How does an antibody grip a surface crowded with lysines and arginines? Their charged tips are costly to pull out of water, and on this site they were mixed with glutamates and only a few hydrophobic side chains. The target was 7,8-dihydroneopterin aldolase from Pseudomonadota, and the binder was an antibody Fv. Everything I say about binding was inferred from computed structures, with nothing measured.

Here is the target: MTLKNVLKLNSLRSETDLINKKSGYDLIFLNDFTLQANVGVYKHEKEKSQPIKINVVAKVRNPKKINDNNLQSVVCYNQISKKIKKIIKSGHTILLEKLAEKIFQECFKNKRIETMKIRLEKPEAIEGAAGAGIEVERSRIEK

And here is the starting Fv: VH: EVQLVESGGGLVQPGGSLRLSCAASEFTFRFIIESWVRQAPGKGLEWVSVIYYLDSTNYADSVKGRFTISRDNSKNTLYLQMNSLRAEDTGVYYCARDVTPESVYWGQGTLVTVSS VL: DIQMTQSPSSLSASVGDRVTITCQASQDIDNYFNWYQQKPGKAPKLLIFDASSLQTGVPSRFSASGSGTDFTFTISSLQPEDIATYYCHQYDEDGETFGQGTRLEIK

Predicted starting complex, target first:
Amino acid sequence: MTLKNVLKLNSLRSETDLINKKSGYDLIFLNDFTLQANVGVYKHEKEKSQPIKINVVAKVRNPKKINDNNLQSVVCYNQISKKIKKIIKSGHTILLEKLAEKIFQECFKNKRIETMKIRLEKPEAIEGAAGAGIEVERSRIEK
Amino acid sequence: EVQLVESGGGLVQPGGSLRLSCAASEFTFRFIIESWVRQAPGKGLEWVSVIYYLDSTNYADSVKGRFTISRDNSKNTLYLQMNSLRAEDTGVYYCARDVTPESVYWGQGTLVTVSS
Amino acid sequence: DIQMTQSPSSLSASVGDRVTITCQASQDIDNYFNWYQQKPGKAPKLLIFDASSLQTGVPSRFSASGSGTDFTFTISSLQPEDIATYYCHQYDEDGETFGQGTRLEIK
């Protein structure tokens, strides 16, 4: 399911990476990043914020040199988290699909991000469910 | 292979308008970053404008409010609408298409001359 | 806005000389930094991306280093075909900026 999709993404990029031995790719992730958001189509959702749980996996080209003084991976997931916070803070978004596209728009300004998968969940939307939402994946290369 | 061809340059009076086009031969990338970069005669490169996914845009201060970047994905064409042209807008205008840090494509440029 | 200051603005050297050009950013840009070559009448050509990585097809006499605010570009043994103007370039998401250029001539 979600793990299988991550494994499929890694498999496809692993074959490409074997051909390009000069370039390294890392997976950067945010797990269960929960924010209060104004999102949804219903009147009560327009009037009150609700928690939204956000999961991100991004395939990112990193600098070749890696050491304790190289903060590139920290900067990358910090940038993603800041962009998400800014989008959430900027106002009401009616559809989770639209919210995901706004996140992709800002994140893909970073040329080093090749692929991103975003899962957006409303944990309180459906009584009895742990959450309900969408999962969307985008790549720079489009078939 | 992506090839970029600019067109629409020419001679125009101050205060006039001109629209530049940049046609791409192939369109295989979703999150292409497309830009205009100009170069005045004998001067350096100056970034002018950029358009991102979902048509988010940004402009250099020197052209903000006068220039508009846009694109038509069905025609694989990037545009720059230039209004209220000034003499200092004279130069060669390049379109550029950025995919990854190492995959950057440039056109050959089109000359814009603004003079009375 | 990030300012990029190249030094020197022009340079004259002999074939075989080692040539060094520097670029300073007004703030820390990590390695979101490139070097371009532009020959007269032609579009800019990317030589080095991400501060130190050599683009495919660029001769090994070209090299570069740096991160943060200070960047260096080197031609180890100048060749006649290296006559060009060289630009440093930052590509932070908030906007891109070129240095003013270094015009390289051969004596």

I mark heavy and light chain residues H: and L:, numbered sequentially along each chain, and leave target residues unprefixed. The best design at any moment was the working design, from which each mutant was made.

Given H:phenylalanine 29 to leucine, L:aspartate 30 to glycine, L:asparagine 31 to aspartate and L:tyrosine 91 to arginine, the first mutant was expected to fall far short of the start. It had no reliable pose, so I can only reason from the old contacts. L:Tyr91 had rested against Lys111 and hydrogen-bonded to Arg112, and an arginine there may have been repelled by both.

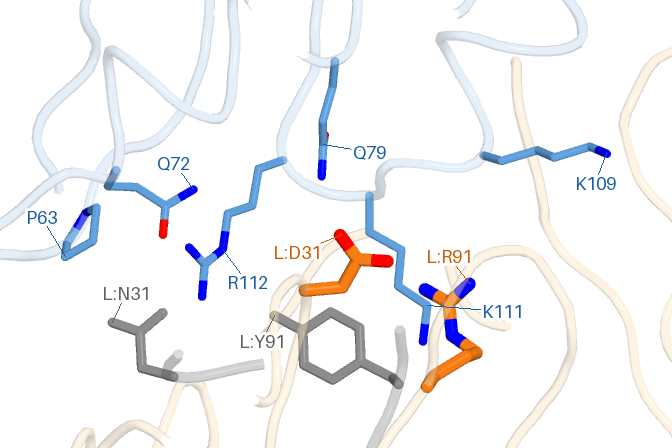
L:asparagine 31 to aspartate and L:tyrosine 91 to arginine are laid onto the earlier pose near Lys111 and Arg112, with old side chains gray, new ones orange and target residues blue. Each close-up shows one of several predicted models, with close polar atoms joined by dashes; the text follows the consensus of the predictions, so the two can differ.

With just L:aspartate 30 to glycine and L:asparagine 31 to serine, the mutant was predicted to outbind the start, and it became the working design. Locally, CDR-L1 only gave things up: a brush with Gln72 and hydrogen bonds to Arg112. But the pose shifted, so that H:Phe29 reached Lys143, H:Arg30 paired backbones with Glu142, and H:Ser56 hydrogen-bonded to Lys109. Perhaps the smaller side chains let the heavy chain settle.

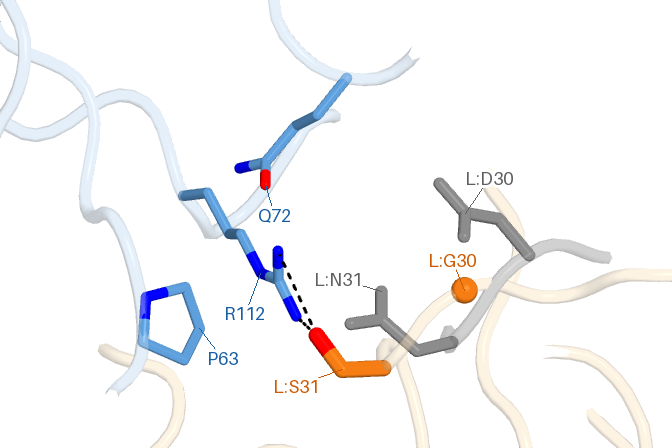
L:asparagine 31 to serine and L:aspartate 30 to glycine are shown with Gln72 and Arg112.

A mutant combining H:isoleucine 32 to alanine, H:serine 56 to glutamate, H:serine 103 to arginine and L:glycine 95 to tyrosine engaged the target more strongly in the model, and all four were carried forward. H:Glu56, in CDR-H2, turned a hydrogen bond with Lys109 into a salt bridge and hydrogen-bonded to Gln105, despite the like charge of Glu106 nearby. H:Arg103 only grazed Ile141, and the other two made no lasting contact. The glutamate was a plausible contributor, but was never tested alone.

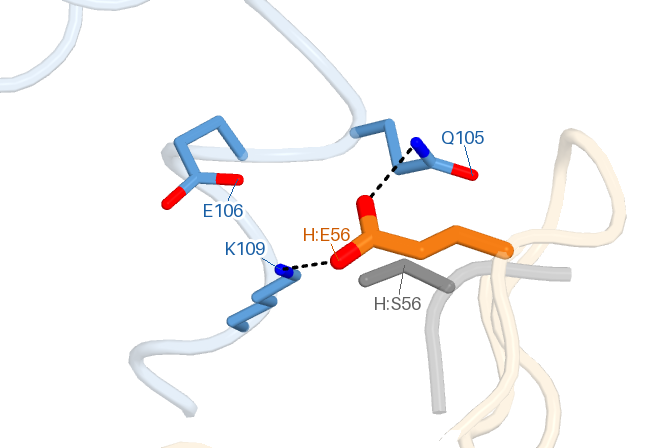
H:serine 56 to glutamate is shown with Gln105, Glu106 and Lys109.

Engineered into the working design, H:glutamate 56 to threonine and L:aspartate 92 to glutamate roughly preserved predicted binding, and were not adopted. Threonine kept the hydrogen bond to Gln105 but lost the bridge to Lys109, while the longer L:Glu92 formed one with Arg112. One ion pair may have paid for the other.

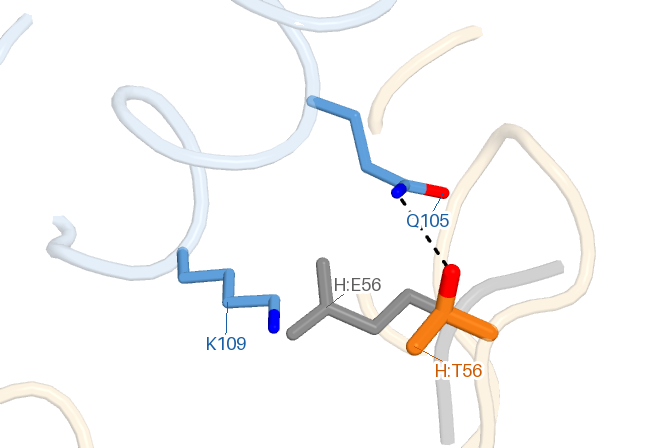
H:glutamate 56 to threonine is shown with Gln105 and Lys109, the old binder laid onto the new pose.

Given L:serine 31 to tryptophan and L:phenylalanine 49 to histidine, the mutant was expected to about equal the working design, which stayed. L:Ser31 had by then picked up hydrogen bonds to Arg112, and tryptophan exchanged them for packing against Pro63 and Lys64. The framework histidine lost only a glancing contact with Arg61.

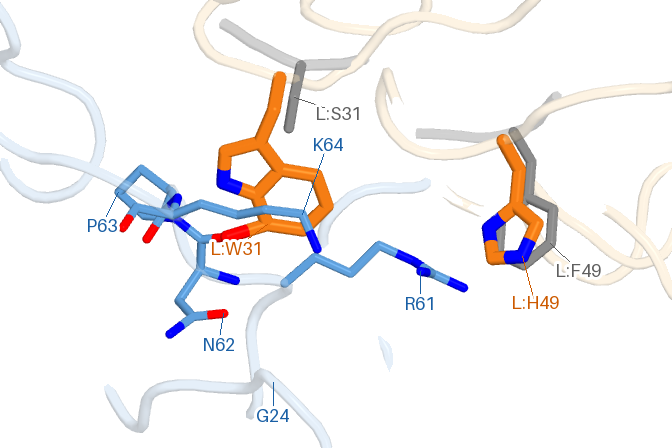
L:serine 31 to tryptophan and L:phenylalanine 49 to histidine are shown with Arg61, Pro63 and Lys64, the old binder laid onto the new pose.

With H:aspartate 98 to tyrosine and L:aspartate 50 to asparagine, the binder was predicted to underperform severely, and no trustworthy pose emerged. These aspartates, in CDR-H3 and CDR-L2, had formed salt bridges with Lys111 and Arg112 respectively. Removing both probably left two adjacent positive charges poorly compensated.

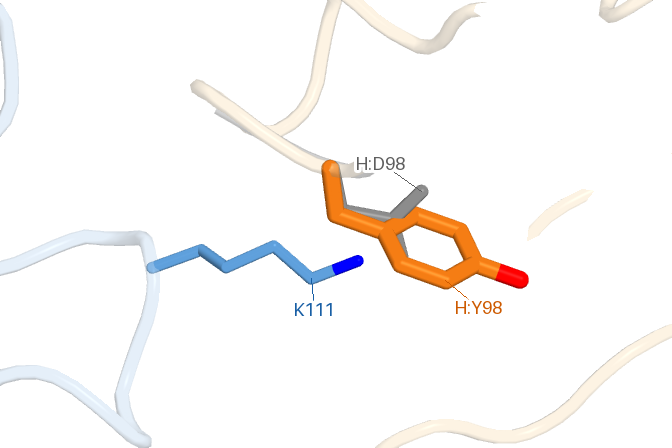
H:aspartate 98 to tyrosine is laid onto the earlier pose beside Lys111.

The mutant carrying H:phenylalanine 27 to leucine, H:tyrosine 52 to leucine, L:glycine 30 to proline and L:tyrosine 32 to lysine bound far less strongly in the prediction, and could not be placed with confidence. Three aromatic rings had gone: H:Phe27 from Lys143, H:Tyr52 from Gln105 and Lys109, and L:Tyr32 from Asn110 and Arg112. A lysine beside Arg112 may have added repulsion.

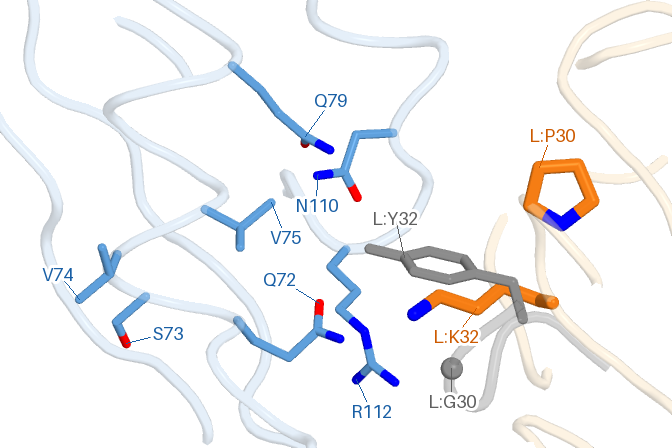
L:tyrosine 32 to lysine and L:glycine 30 to proline are shown with Gln72, Asn110 and Arg112.

Introduced together, H:tyrosine 52 to arginine and H:threonine 100 to methionine greatly loosened modelled binding. Methionine kept the contact with Arg140 and added Glu114. Arginine, however, lost the packing on Gln105 and brought its positive charge close to Lys109, making it the likelier culprit.

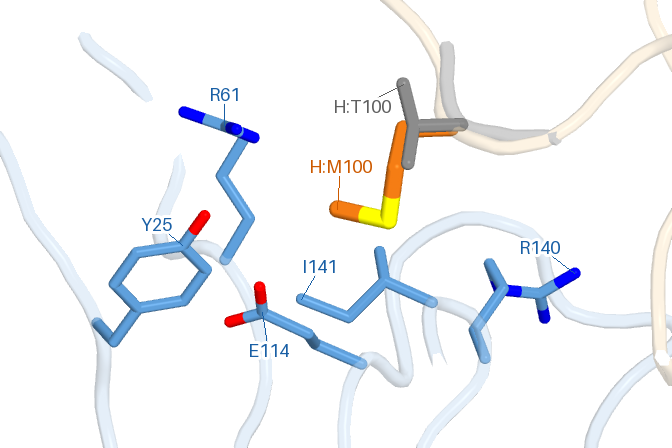
H:threonine 100 to methionine is shown with Glu114 and Arg140.

Given H:phenylalanine 29 to tyrosine and L:serine 31 to threonine, the mutant was expected to roughly match the working design, and was set aside. Both mutations were conservative. The ring still lay against Ile141 and Lys143, and threonine still hydrogen-bonded to Arg112.

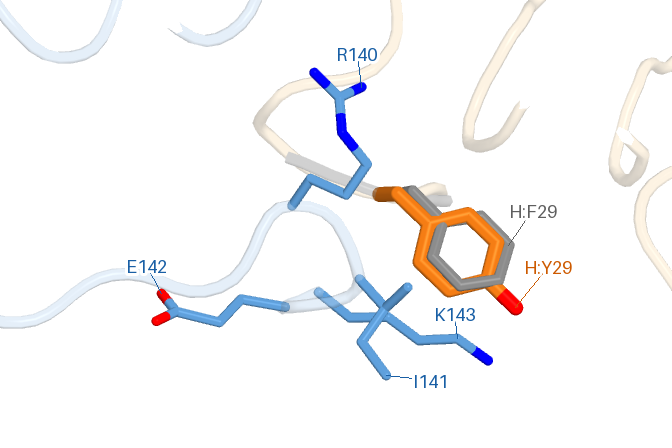
H:phenylalanine 29 to tyrosine is shown with Ile141 and Lys143.

With H:arginine 30 to asparagine and H:phenylalanine 31 to leucine in CDR-H1, the binder was predicted to underperform. Asparagine lost both the salt bridge and the backbone hydrogen bond to Glu142. Leucine still touched Phe108, Arg138 and Ser139, but no longer reached Arg140 or Glu142. Either loss could have mattered.

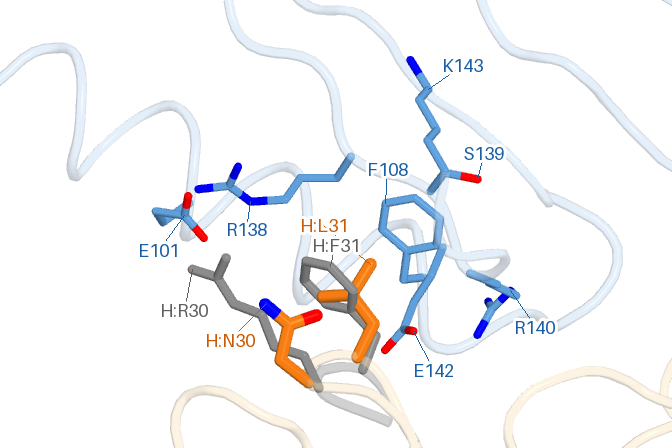
H:phenylalanine 31 to leucine and H:arginine 30 to asparagine are shown with Phe108, Arg138, Arg140 and Glu142.

The mutant with H:threonine 28 to arginine, H:leucine 54 to serine, H:valine 99 to serine and L:glycine 30 to histidine engaged the target far less strongly in the model. H:Leu54 had covered Glu101, Lys102 and Gln105 on a target helix, whereas serine reached only Gln105. H:Arg28 found no partner, and H:Arg30 lost its backbone bond to Glu142. Those losses apparently outweighed new contacts from H:Ser99 to Arg140 and L:His30 to Asn70.

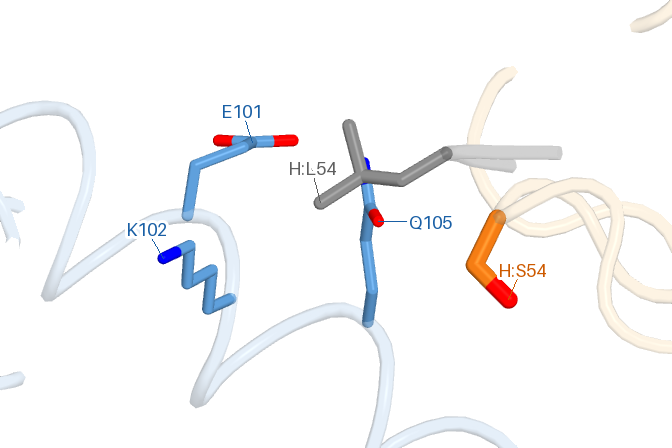
H:leucine 54 to serine is shown with Glu101, Lys102 and Gln105.

Built into the working design, H:phenylalanine 31 to serine and H:tyrosine 52 to asparagine sharply weakened predicted binding, leaving the pose uncertain. Small polar side chains presumably could not replace the broad surfaces these rings had laid against Phe108, Arg140, Gln105 and Lys109.

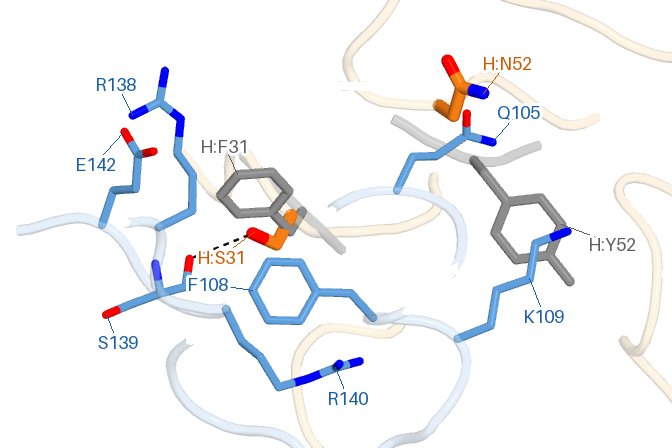
H:phenylalanine 31 to serine and H:tyrosine 52 to asparagine are shown with Gln105, Phe108, Lys109 and Arg140.

Given H:phenylalanine 27 to proline and H:proline 101 to arginine, the mutant was expected to fall short of the working design. H:Pro27 no longer reached Lys143. In CDR-H3, the arginine gave up the old proline's packing on Lys111 and sat close to Arg61, probably an unwelcome meeting of like charges.

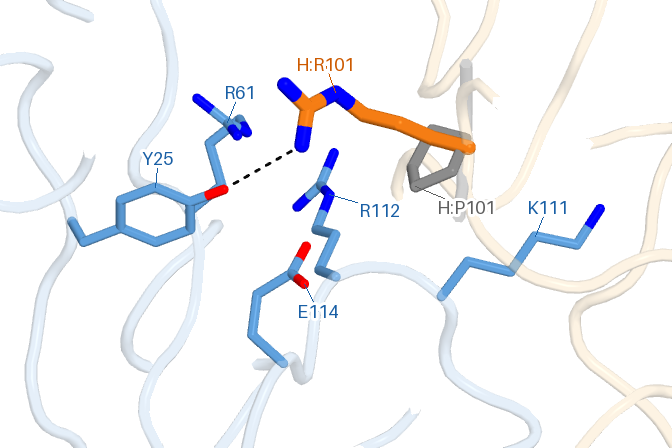
H:proline 101 to arginine is shown with Arg61 and Lys111.

With H:arginine 30 to threonine and H:tyrosine 52 to glutamate, the binder was predicted to do far worse, and had no dependable pose. The partner of Glu142 was gone, as was the ring against Lys109. You might have expected glutamate to suit that lysine, but in this pairing its charge was evidently not enough.

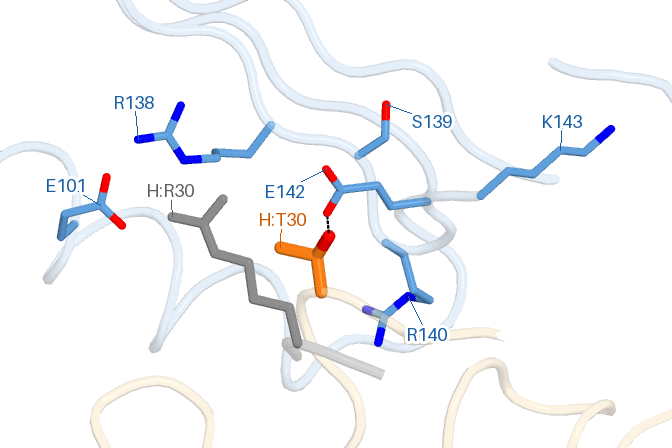
H:arginine 30 to threonine is shown with Arg138, Glu142 and Lys143.

The mutant with H:phenylalanine 29 to leucine and L:tyrosine 32 to isoleucine bound about as strongly as the working design in the model, and did not replace it. Leucine kept the packing on Ile141 and Lys143. Isoleucine lost Asn110 and scarcely met Arg112, while L:Tyr91 and L:Glu93 gained contacts with Lys109, perhaps compensating. Neither ring seemed indispensable.

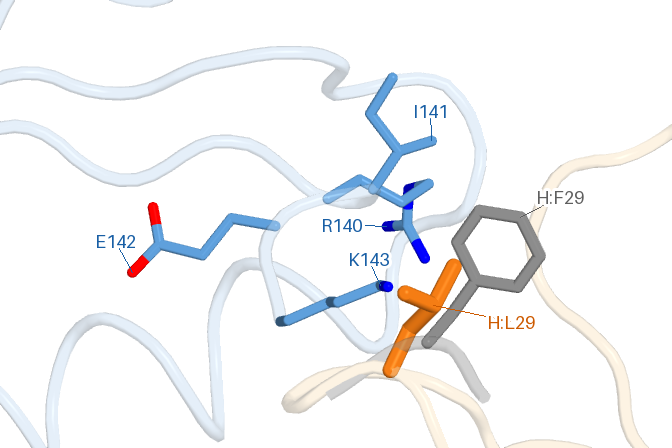
H:phenylalanine 29 to leucine is shown with Ile141 and Lys143.

Engineered into the working design, H:isoleucine 33 to glutamine and L:isoleucine 29 to glycine tightened predicted binding, and both were kept. The local contacts hardly explained it: glutamine traded packing on Lys109 for faint contacts with Phe108, Lys109 and Lys111, and glycine merely brushed Gln72. Elsewhere, H:Phe31 reached Phe104, L:Tyr91 hydrogen-bonded to the backbone of Lys109, and L:Glu93 packed against that lysine. Those same gains had appeared in the previous mutant without a net benefit.

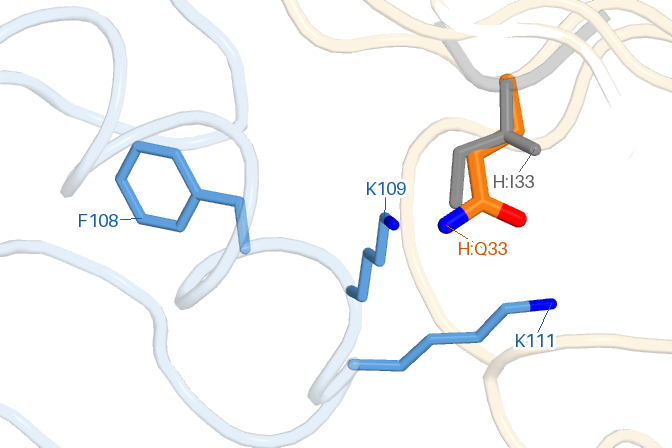
H:isoleucine 33 to glutamine is shown with Phe108, Lys109 and Lys111.

That mutant was the best overall, with a confidently modelled interface and far better predicted binding than the start. Its sequence was: VH: EVQLVESGGGLVQPGGSLRLSCAASEFTFRFAQESWVRQAPGKGLEWVSVIYYLDETNYADSVKGRFTISRDNSKNTLYLQMNSLRAEDTGVYYCARDVTPERVYWGQGTLVTVSS VL: DIQMTQSPSSLSASVGDRVTITCQASQDGGSYFNWYQQKPGKAPKLLIFDASSLQTGVPSRFSASGSGTDFTFTISSLQPEDIATYYCHQYDEDYETFGQGTRLEIK

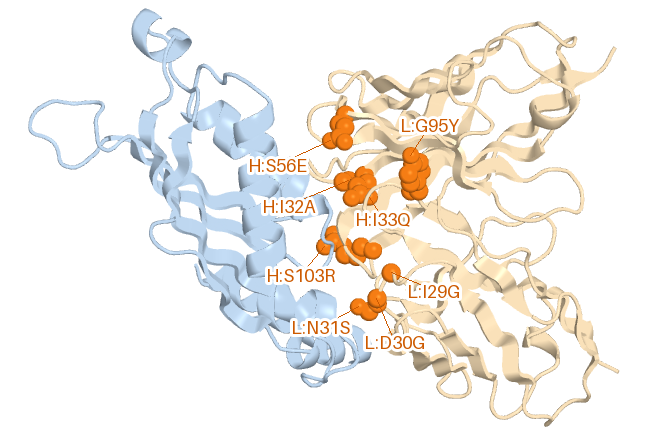
The whole final complex is shown with the target pale blue, the binder pale orange and side chains that differ from the start as orange spheres.

So what did this target want? Since mutations always came in groups, these are inferences. The predictions favored carboxylates facing its positive charges, above all H:Asp98 at Lys111 and L:Asp50 at Arg112, accompanied by H:Glu102 at Arg61, L:Glu93 at Lys83 and the more negotiable H:Glu56 at Lys109. They favored broad packing from H:Phe31 across Phe104, Phe108 and Arg140, from H:Tyr52 and H:Leu54 along the helix bearing Gln105, and from L:Tyr91 and H:Pro101 against Lys111. H:Arg30 supplied a positive partner for Glu142.

H:Phe29 could give way to leucine or tyrosine, and L:Ser31 to threonine or tryptophan, while the best design had glycines at L:29 and L:30. What the predictions disfavored was stripping the paired aspartates, shrinking the central packing residues, replacing H:Tyr52, and pointing new positive charges at Arg61, Lys109, Lys111 or Arg112.